# Redesigning a nanobody against YaaA

The target is the S4 domain-containing protein YaaA: MIIIKYFTIVGDCITLGQFLKEESIVSSGGQAKFYLQDNPVTLNGALENRRGKKIRVGDHLLVDGQEYEFRRED

The starting nanobody, numbered sequentially along its chain: QVQLQESGGGLVQPGGSLRLSCAASGSFSRLLDGGWYRQAPGKQREQVATIFLSGSTMYADSVKGRFTISRDNAKNTVYLQMNSLKPEDTAVYYCNANVMLRGGRLETSWGQGTQVTVSS

Predicted complex (target, then binder):
């Protein structure tokens, strides 16, 4: 069974690299770059490999088979 | 190795309907996301509709209310129901899918395209 995870954005956006750090997938922004070279992700269905890509409320990210939906705290 | 087979395109009158299908086959463990893009002559390819692993959907503003994307996970197939078609919808429609390969790696694949023509 596949379970969607929700991630709460503080502010306007979070970058893909910051997200990877927050989820402990990588330990630094430098590691995020190398991770994305070998482990591409999709943002809203499109391949994304740029650690500086901004993710906003309502976006869907697929990382290592795990879907995340980004939301703001109500 | 993933192959996408598109079907359902054709010529239709304004106001008409078409249903596109995109079947994924090959050596993979499951279909993650699926979507439809379109490209009219002289224009950039644009995202039309996407259906996510969760079943959530996203649509271009120009097709909201007229197009519905859906998926059948048992058949690894993504559908696009296109209603109230307009001449502006004329384009080559491309299926795109993201799959998990055996071993857990992501692979992105594209179909060859299917022509949709909306004309009197």
């Amino acid at each position: 069974m596949i379970i969607i995870k929700y991630f709460t954005i503080v502010g306007d956006c979070i970058t893909l690299g910051q997200f990877l750090k927050e989820e402990s997938i990588v330990s630094s922004g430098g590691q995020a770059k190398f991770y994305l070279q070998d482990n591409p992700v999709t943002l809203n269905g499109a391949l994304e490999n740029r650690r500086g890509k901004k993710i906003r409320v309502g976006d869907h990210l697929l990382v290592d088979g795990q879907e995340y939906e980004f939301r703001r705290e109500d | 190795q993933v192959q996408l087979q598109e079907s359902g395109g054709g010529l239709v009158q304004p106001g008409g309907s078409l249903r596109l299908s995109c079947a994924a086959s090959g050596s993979f463990s499951r279909l993650l996301d699926g979507g439809w893009y379109r490209q009219a002559p002289g224009k950039q390819r644009e995202q039309v509709a996407t259906i996510f692993l969760s079943g959530s959907t996203m649509y271009a503003d120009s097709v909201k209310g007229r197009f519905t994307i859906s998926r059948d996970n048992a058949k690894n197939t993504v559908y696009l129901q296109m209603n109230s078609l307009k001449p502006e919808d004329t384009a080559v429609y491309y299926c795109n899918a993201n799959v998990m390969l055996r071993g857990g790696r992501l692979e992105t694949s594209w179909g060859q395209g299917t022509q949709v023509t909306v004309s009197s």

Every structure and binding effect here is a computational prediction, not a measurement.

## The loops facing the target's L62 and I2

The binder with L32M/S56E should bind far less avidly than the starting nanobody, our template (the best design so far). In the template, CDR1's L32 rests against the target's L62, while CDR2's S56 grazes the target's H60 and E69. Methionine is more flexible than leucine, and glutamate would bring negative charge near E69. Either could hurt, but the design has no reliable pose to check.

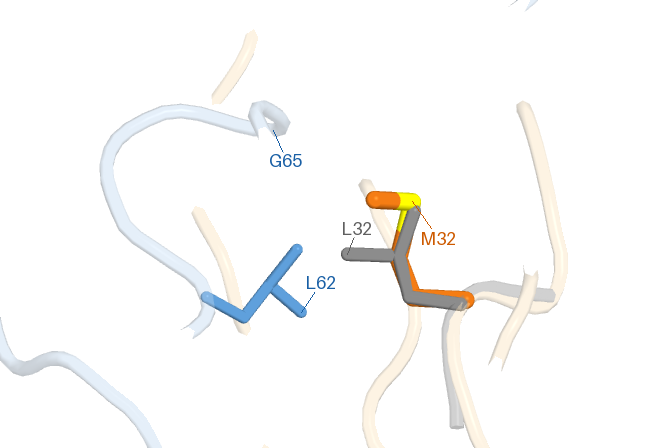
L32M laid onto the template's pose near the target's L62 and G65, with the old side chain gray, the new one orange and target residues blue. Here and below, any dashes link polar atoms that lie close in one sampled model; some don't hold up in repeat predictions, and the text doesn't count them.

D33N/L106I is expected to weaken the complex. The binder's D33 hydrogen-bonds to the target's T42, and L106 in CDR3 leans on the target's L62. Both substitutions look mild, one removing a charge and the other moving a branch point. The model cannot place this design with confidence, so neither can be singled out.

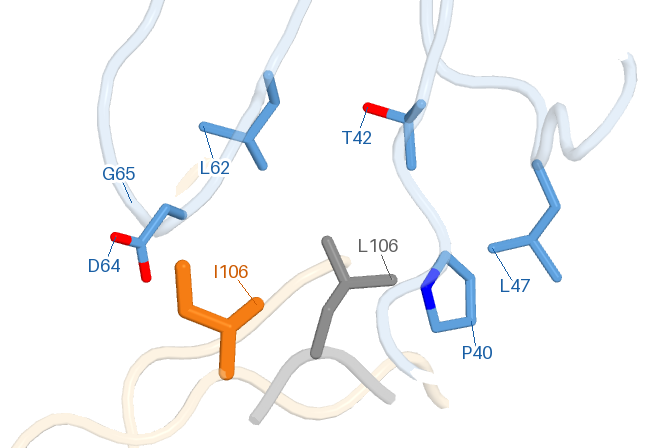
L106I near the target's P40, T42 and L62.

As far as predicted binding goes, L53Y/S56T/R105V is detrimental. The binder's L53 touches the target's I2 and makes a backbone hydrogen bond to its E67, while the binder's R105 bonds to the backbone of target D38. Valine's side chain cannot supply such a bond, and tyrosine and threonine add bulk to CDR2. The new contacts are uncertain.

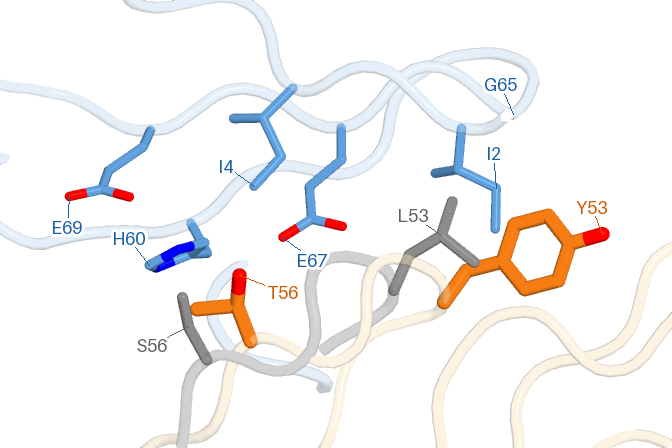
L53Y/S56T near the target's I2, H60, E67 and E69.

With R30F/L32V, the nanobody should hold the target less tightly than the template does. These CDR1 residues lie against the target's I2 and L62, respectively. Phenylalanine might seem a natural partner for isoleucine, but it is more rigid than arginine, and valine may fall short of L62. No dependable pose emerges to test either idea.

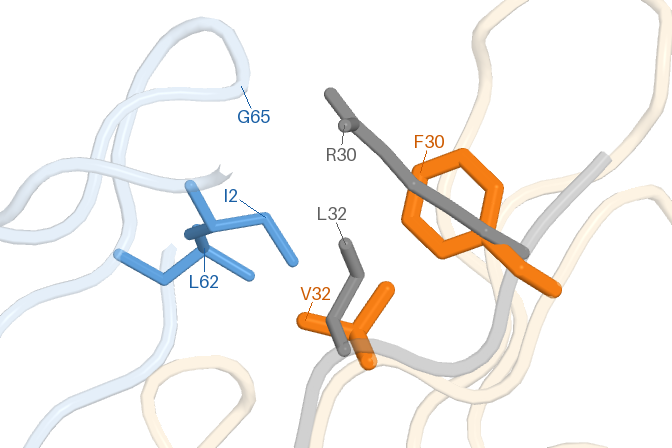
R30F/L32V near the target's I2 and L62.

L32V/T108K is expected to weaken the complex greatly. Besides shortening the binder's contact with target L62, it puts a long, charged lysine where CDR3's T108 meets the target's hydrophobic L47. The drop is larger than with R30F/L32V, which casts suspicion on the lysine, although the binding geometry is unresolved.

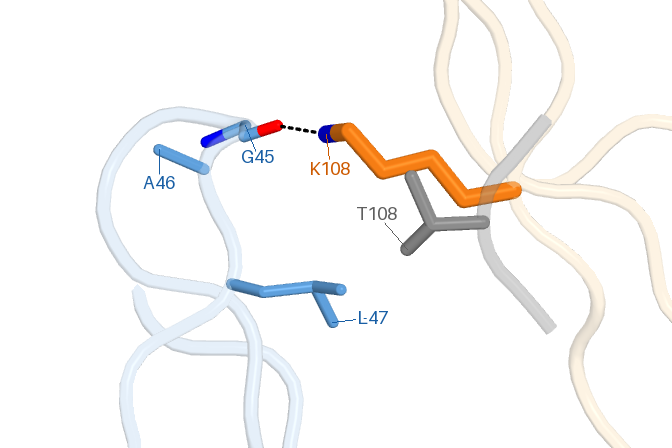
T108K near the target's G45, A46 and L47.

## CDR2, CDR3 and the polar contacts

For target binding, L53V/S54Q is predicted to be a setback. The binder's S54 sits against the target's I4 and hydrogen-bonds to its E67 through both backbone and side chain. Glutamine can also donate hydrogen bonds, but its length may not suit a spacing that fits serine, and valine offers less surface to target I2. The model settles on no clear arrangement.

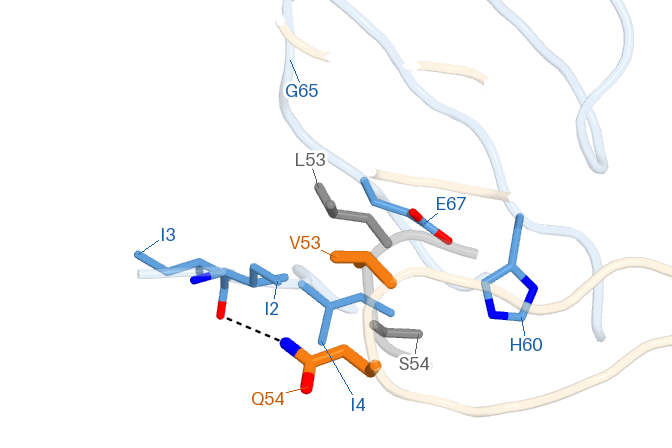
L53V/S54Q near the target's I2, I4 and E67.

The R105Y/L106N design should bind much less avidly than the template. It replaces the arginine that reaches the backbone of target D38 and puts a polar amide where leucine covers target L62. Disturbing neighboring CDR3 contacts together could explain the loss, though there is no trustworthy pose to confirm it.

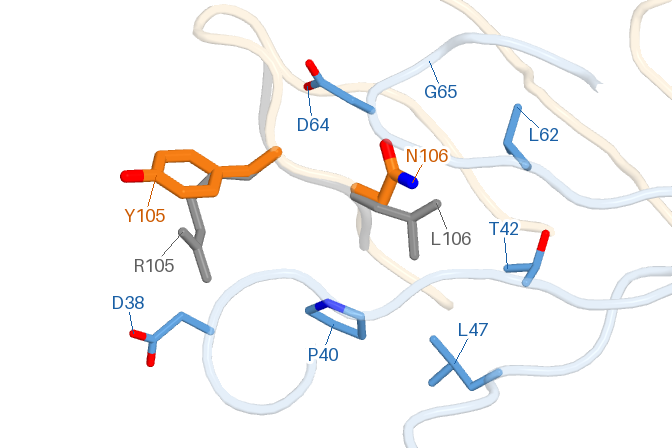
R105Y/L106N laid onto the template's pose near the target's D38, P40 and L62.

R30S/M58F is expected to destabilize the complex severely. Serine is probably too short to keep the binder's R30 contact with target I2. In CDR2, the flexible M58 lies along the target's N44, and a stiff phenyl ring may adapt poorly to that polar spot. Where the new side chains end up is unclear.

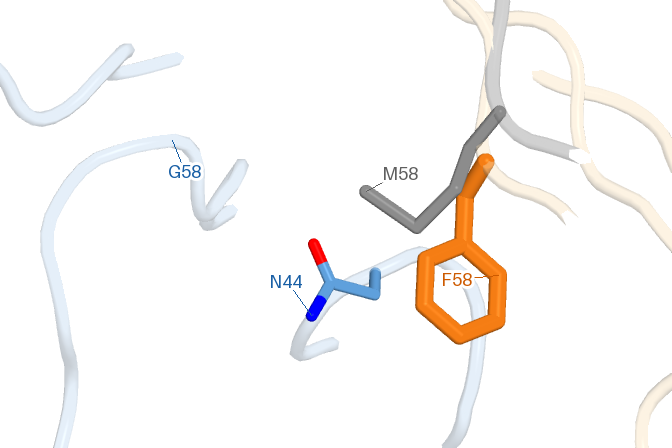
M58F near the target's N44 and G58.

In terms of modelled binding, L32M/T50D/R105A is highly detrimental. The binder's T50 only brushes the target's N44 and G45, but aspartate there could bury a charge without a partner. Alanine also gives up the side chain that bonds to target D38. With position 32 changed too and no credible pose, the blame cannot be divided.

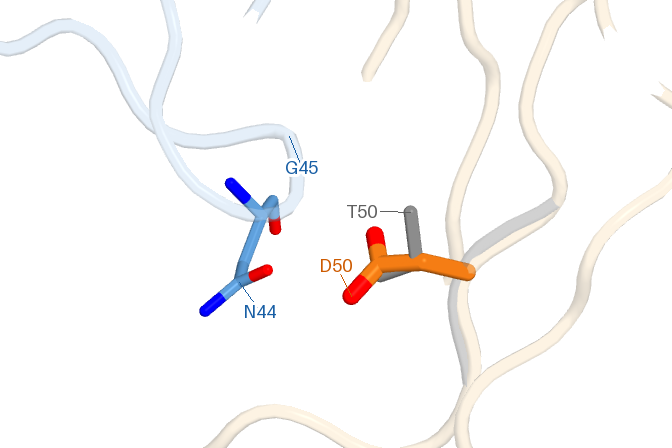
T50D laid onto the template's pose near the target's N44 and G45.

A binder carrying L53G/S54E/T108H should be far less avid than the template. Glycine removes the side chain touching target I2, glutamate puts an acid beside target E67, and histidine brings a ring up to target L47. Charge repulsion and a looser CDR2 are plausible causes, but the model leaves the docking in doubt.

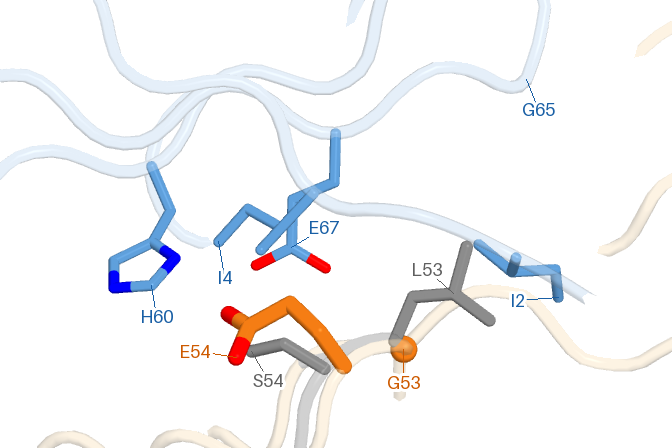
L53G/S54E laid onto the template's pose near the target's I2, I4 and E67.

D33Y/L53W/N98Y is expected to weaken the complex sharply. In the template, CDR3's N98 touches the target's T42 and hydrogen-bonds to the backbone of its G45, while the binder's D33 bonds to T42. Large aromatics in place of these compact polar residues, plus tryptophan by target I2, may crowd the interface. No convincing pose is found.

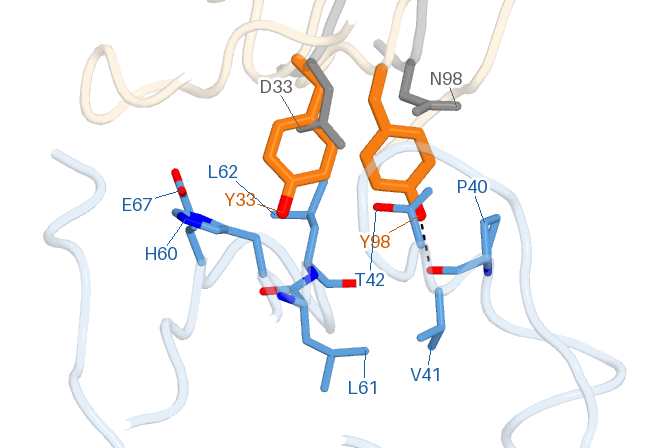
D33Y/N98Y near the target's P40, T42 and L62.

Where predicted binding is concerned, S54W/M58Y does considerable harm. Tryptophan swaps the small hydroxyl that bonds to target E67 for a bulky ring system, and tyrosine is another aromatic beside target N44. The design cannot be positioned reliably, but the result echoes the other designs that enlarge position 54 or put a ring at 58.

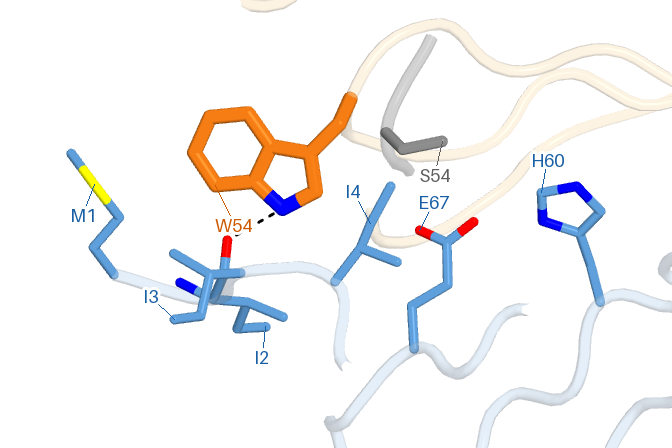
S54W near the target's I2, I4 and E67.

The binder with R30L/T50H/N98K should bind far more weakly than the template. Leucine could plausibly still meet target I2, but histidine adds bulk near target N44 and G45, and lysine replaces the short amide bonded to G45. That stretch may have little room to spare, an inference made without a firm pose.

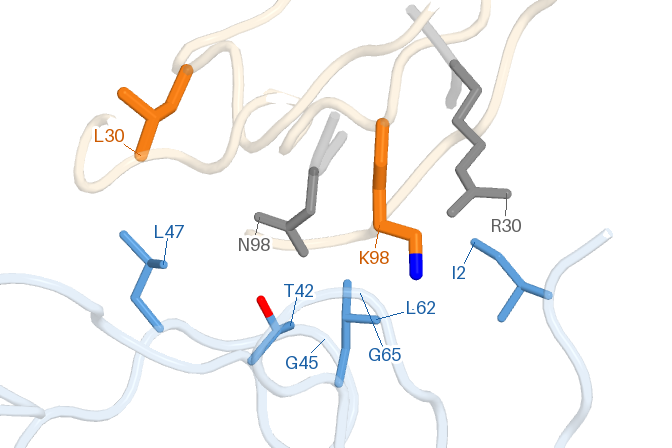
R30L/N98K near the target's I2, T42 and G45.

## Around the target's N44, T42 and L47

S29D/M58R/V99F is expected to strengthen the complex, and this design becomes the template. The binder's R58 keeps methionine's contact with target N44, and adds a hydrogen bond to the backbone of target G58 and a salt bridge with target D59. Arginine is long and flexible like methionine, but its charged tip suits this acidic neighborhood. It is the likeliest source of the gain, since binder positions 29 and 99 make no lasting target contact before or after, though it is never tested alone.

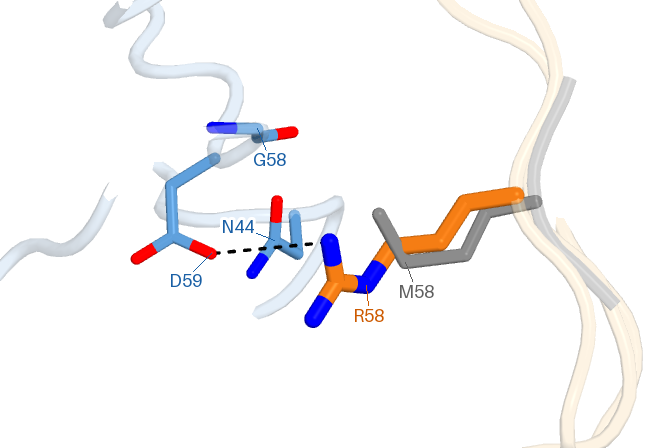
M58R with the target's N44, G58 and D59.

For predicted binding, L31F/D33N is detrimental on this template. Binder position 31 stays off the target with either residue. The hydrogen bond from D33 to target T42 is lost, and N33 only skims T42 and G45. The binder's N98 also slips off T42, and its T108 off target L47, suggesting that a change in CDR1 can unsettle CDR3.

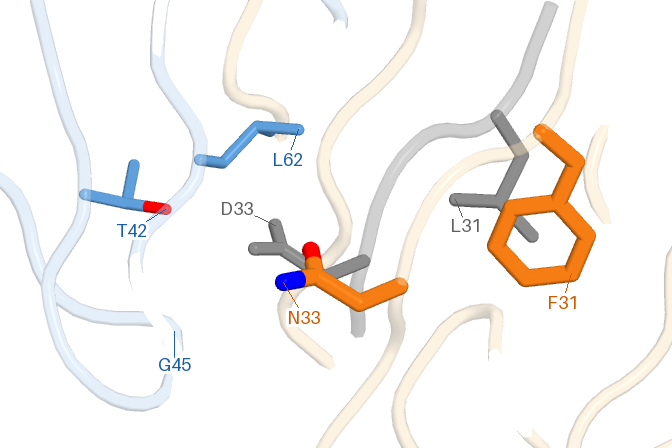
L31F/D33N with the target's T42, G45 and L62.

With L101G/T108S, the binder should grip the target far more avidly, so both substitutions join the template. S108 touches the target's L47 just as threonine does, and binder position 101 has no stable target contact either way. The contacts do not explain so large a gain. Glycine's flexibility or serine's smaller size may let CDR3 settle more comfortably.

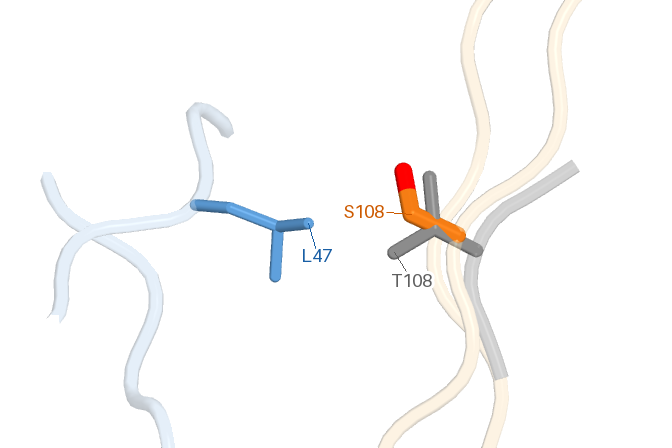
T108S beside the target's L47.

L31F/D33N, now made on the template carrying G101 and S108, is expected to strengthen the complex and is carried forward. This time N33 keeps the hydrogen bond to target T42, while F31 still stays off the target. The binder's S54 gains contact with target I4 and its L106 with target P40, although its L53 leaves target I2. The same pair has opposite effects on the two templates, perhaps because the altered CDR3 accommodates it differently.

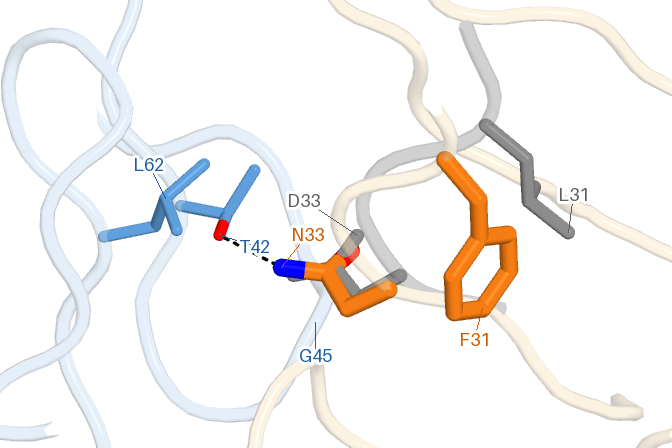
L31F/D33N on the updated template, with the target's T42, G45 and L62.

As far as computed binding goes, N98Q/S108L is strongly detrimental. Locally it looks harmless: Q98 keeps the bond to the backbone of target G45 and adds contact with T42, while L108 still meets target L47. The binder's R30 even touches target I2, and its Y37 and R58 bond to the backbones of target G45 and G58. But binder N33 loses its bond to T42, and S54 loses its hydrogen bonds to target E67. The larger side chains may shift the nanobody, trading important contacts for lesser ones.

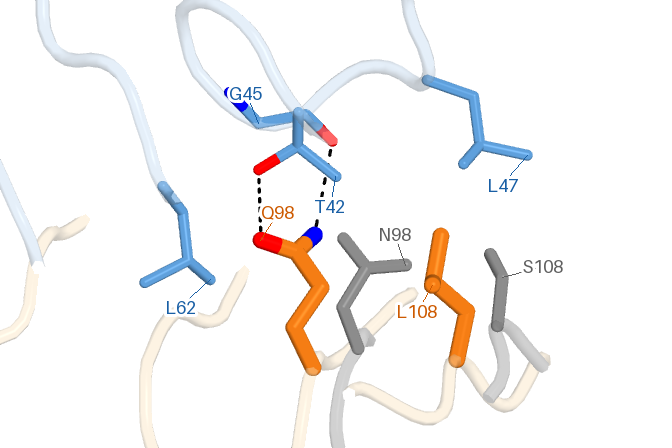
N98Q/S108L with the target's T42, G45 and L47.

The T50S/S56Q/S108R design should bind far less avidly than the template. Binder positions 50 and 56 make only glancing contacts, with the target's N44 and G45 and with its H60, respectively. Arginine at 108 brings bulk and charge to target L47. The pose is uncertain, but every design that enlarges position 108 fares much worse, always alongside other substitutions.

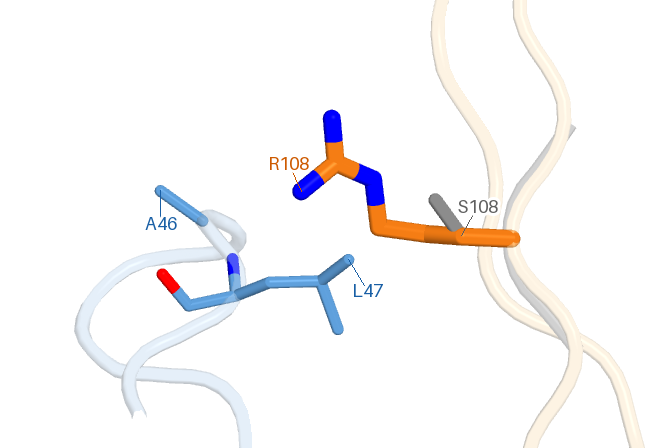
S108R laid onto the template's pose near the target's A46 and L47.

## The interface as a whole

The best design carries S29D/L31F/D33N/M58R/V99F/L101G/T108S. It is predicted to bind far better than the starting nanobody, with a confidently modelled interface.

Its sequence is: QVQLQESGGGLVQPGGSLRLSCAASGSFDRFLNGGWYRQAPGKQREQVATIFLSGSTRYADSVKGRFTISRDNAKNTVYLQMNSLKPEDTAVYYCNANFMGRGGRLESSWGQGTQVTVSS

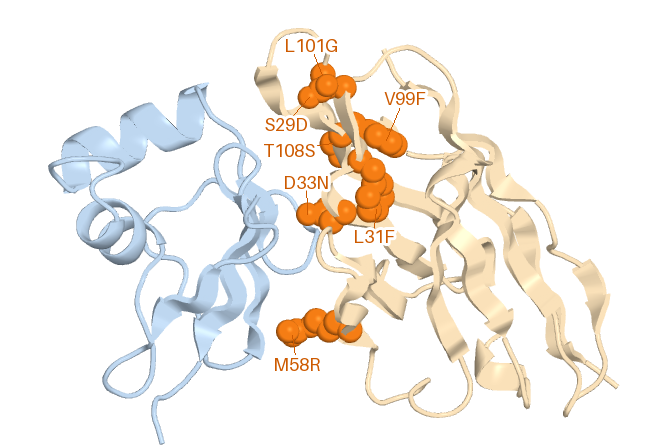
The final complex, with the target pale blue, the binder pale orange and the side chains that differ from the start as orange spheres.

The predictions favor compact polar residues at the binder's main hydrogen-bonding sites: serine at 54 for the target's E67, asparagine at 98 for the backbone of its G45, and asparagine or aspartate at 33 for its T42, depending on the surrounding loops. Long, positive side chains suit two other sites, with R58 reaching the target's N44 and D59, and R105 the backbone of its D38.

Around these, the modelled binder keeps L32 against target L62, L106 against target P40, and F52 across target N44, H60 and E67. The backbone of its L53 bonds to E67, and its framework Q47 to the backbone of N44. Position 108 appears to want a small side chain beside target L47, and the largest predicted gain pairs serine there with glycine at 101, away from the target.

The predictions disfavor larger residues at binder positions 54, 98 and 108, aromatics at 58, acids near the target's E67 and E69, and replacing the leucines at 32, 53 and 106. Because substitutions always come in groups here, these are patterns across designs, and the part played by any single residue remains an inference.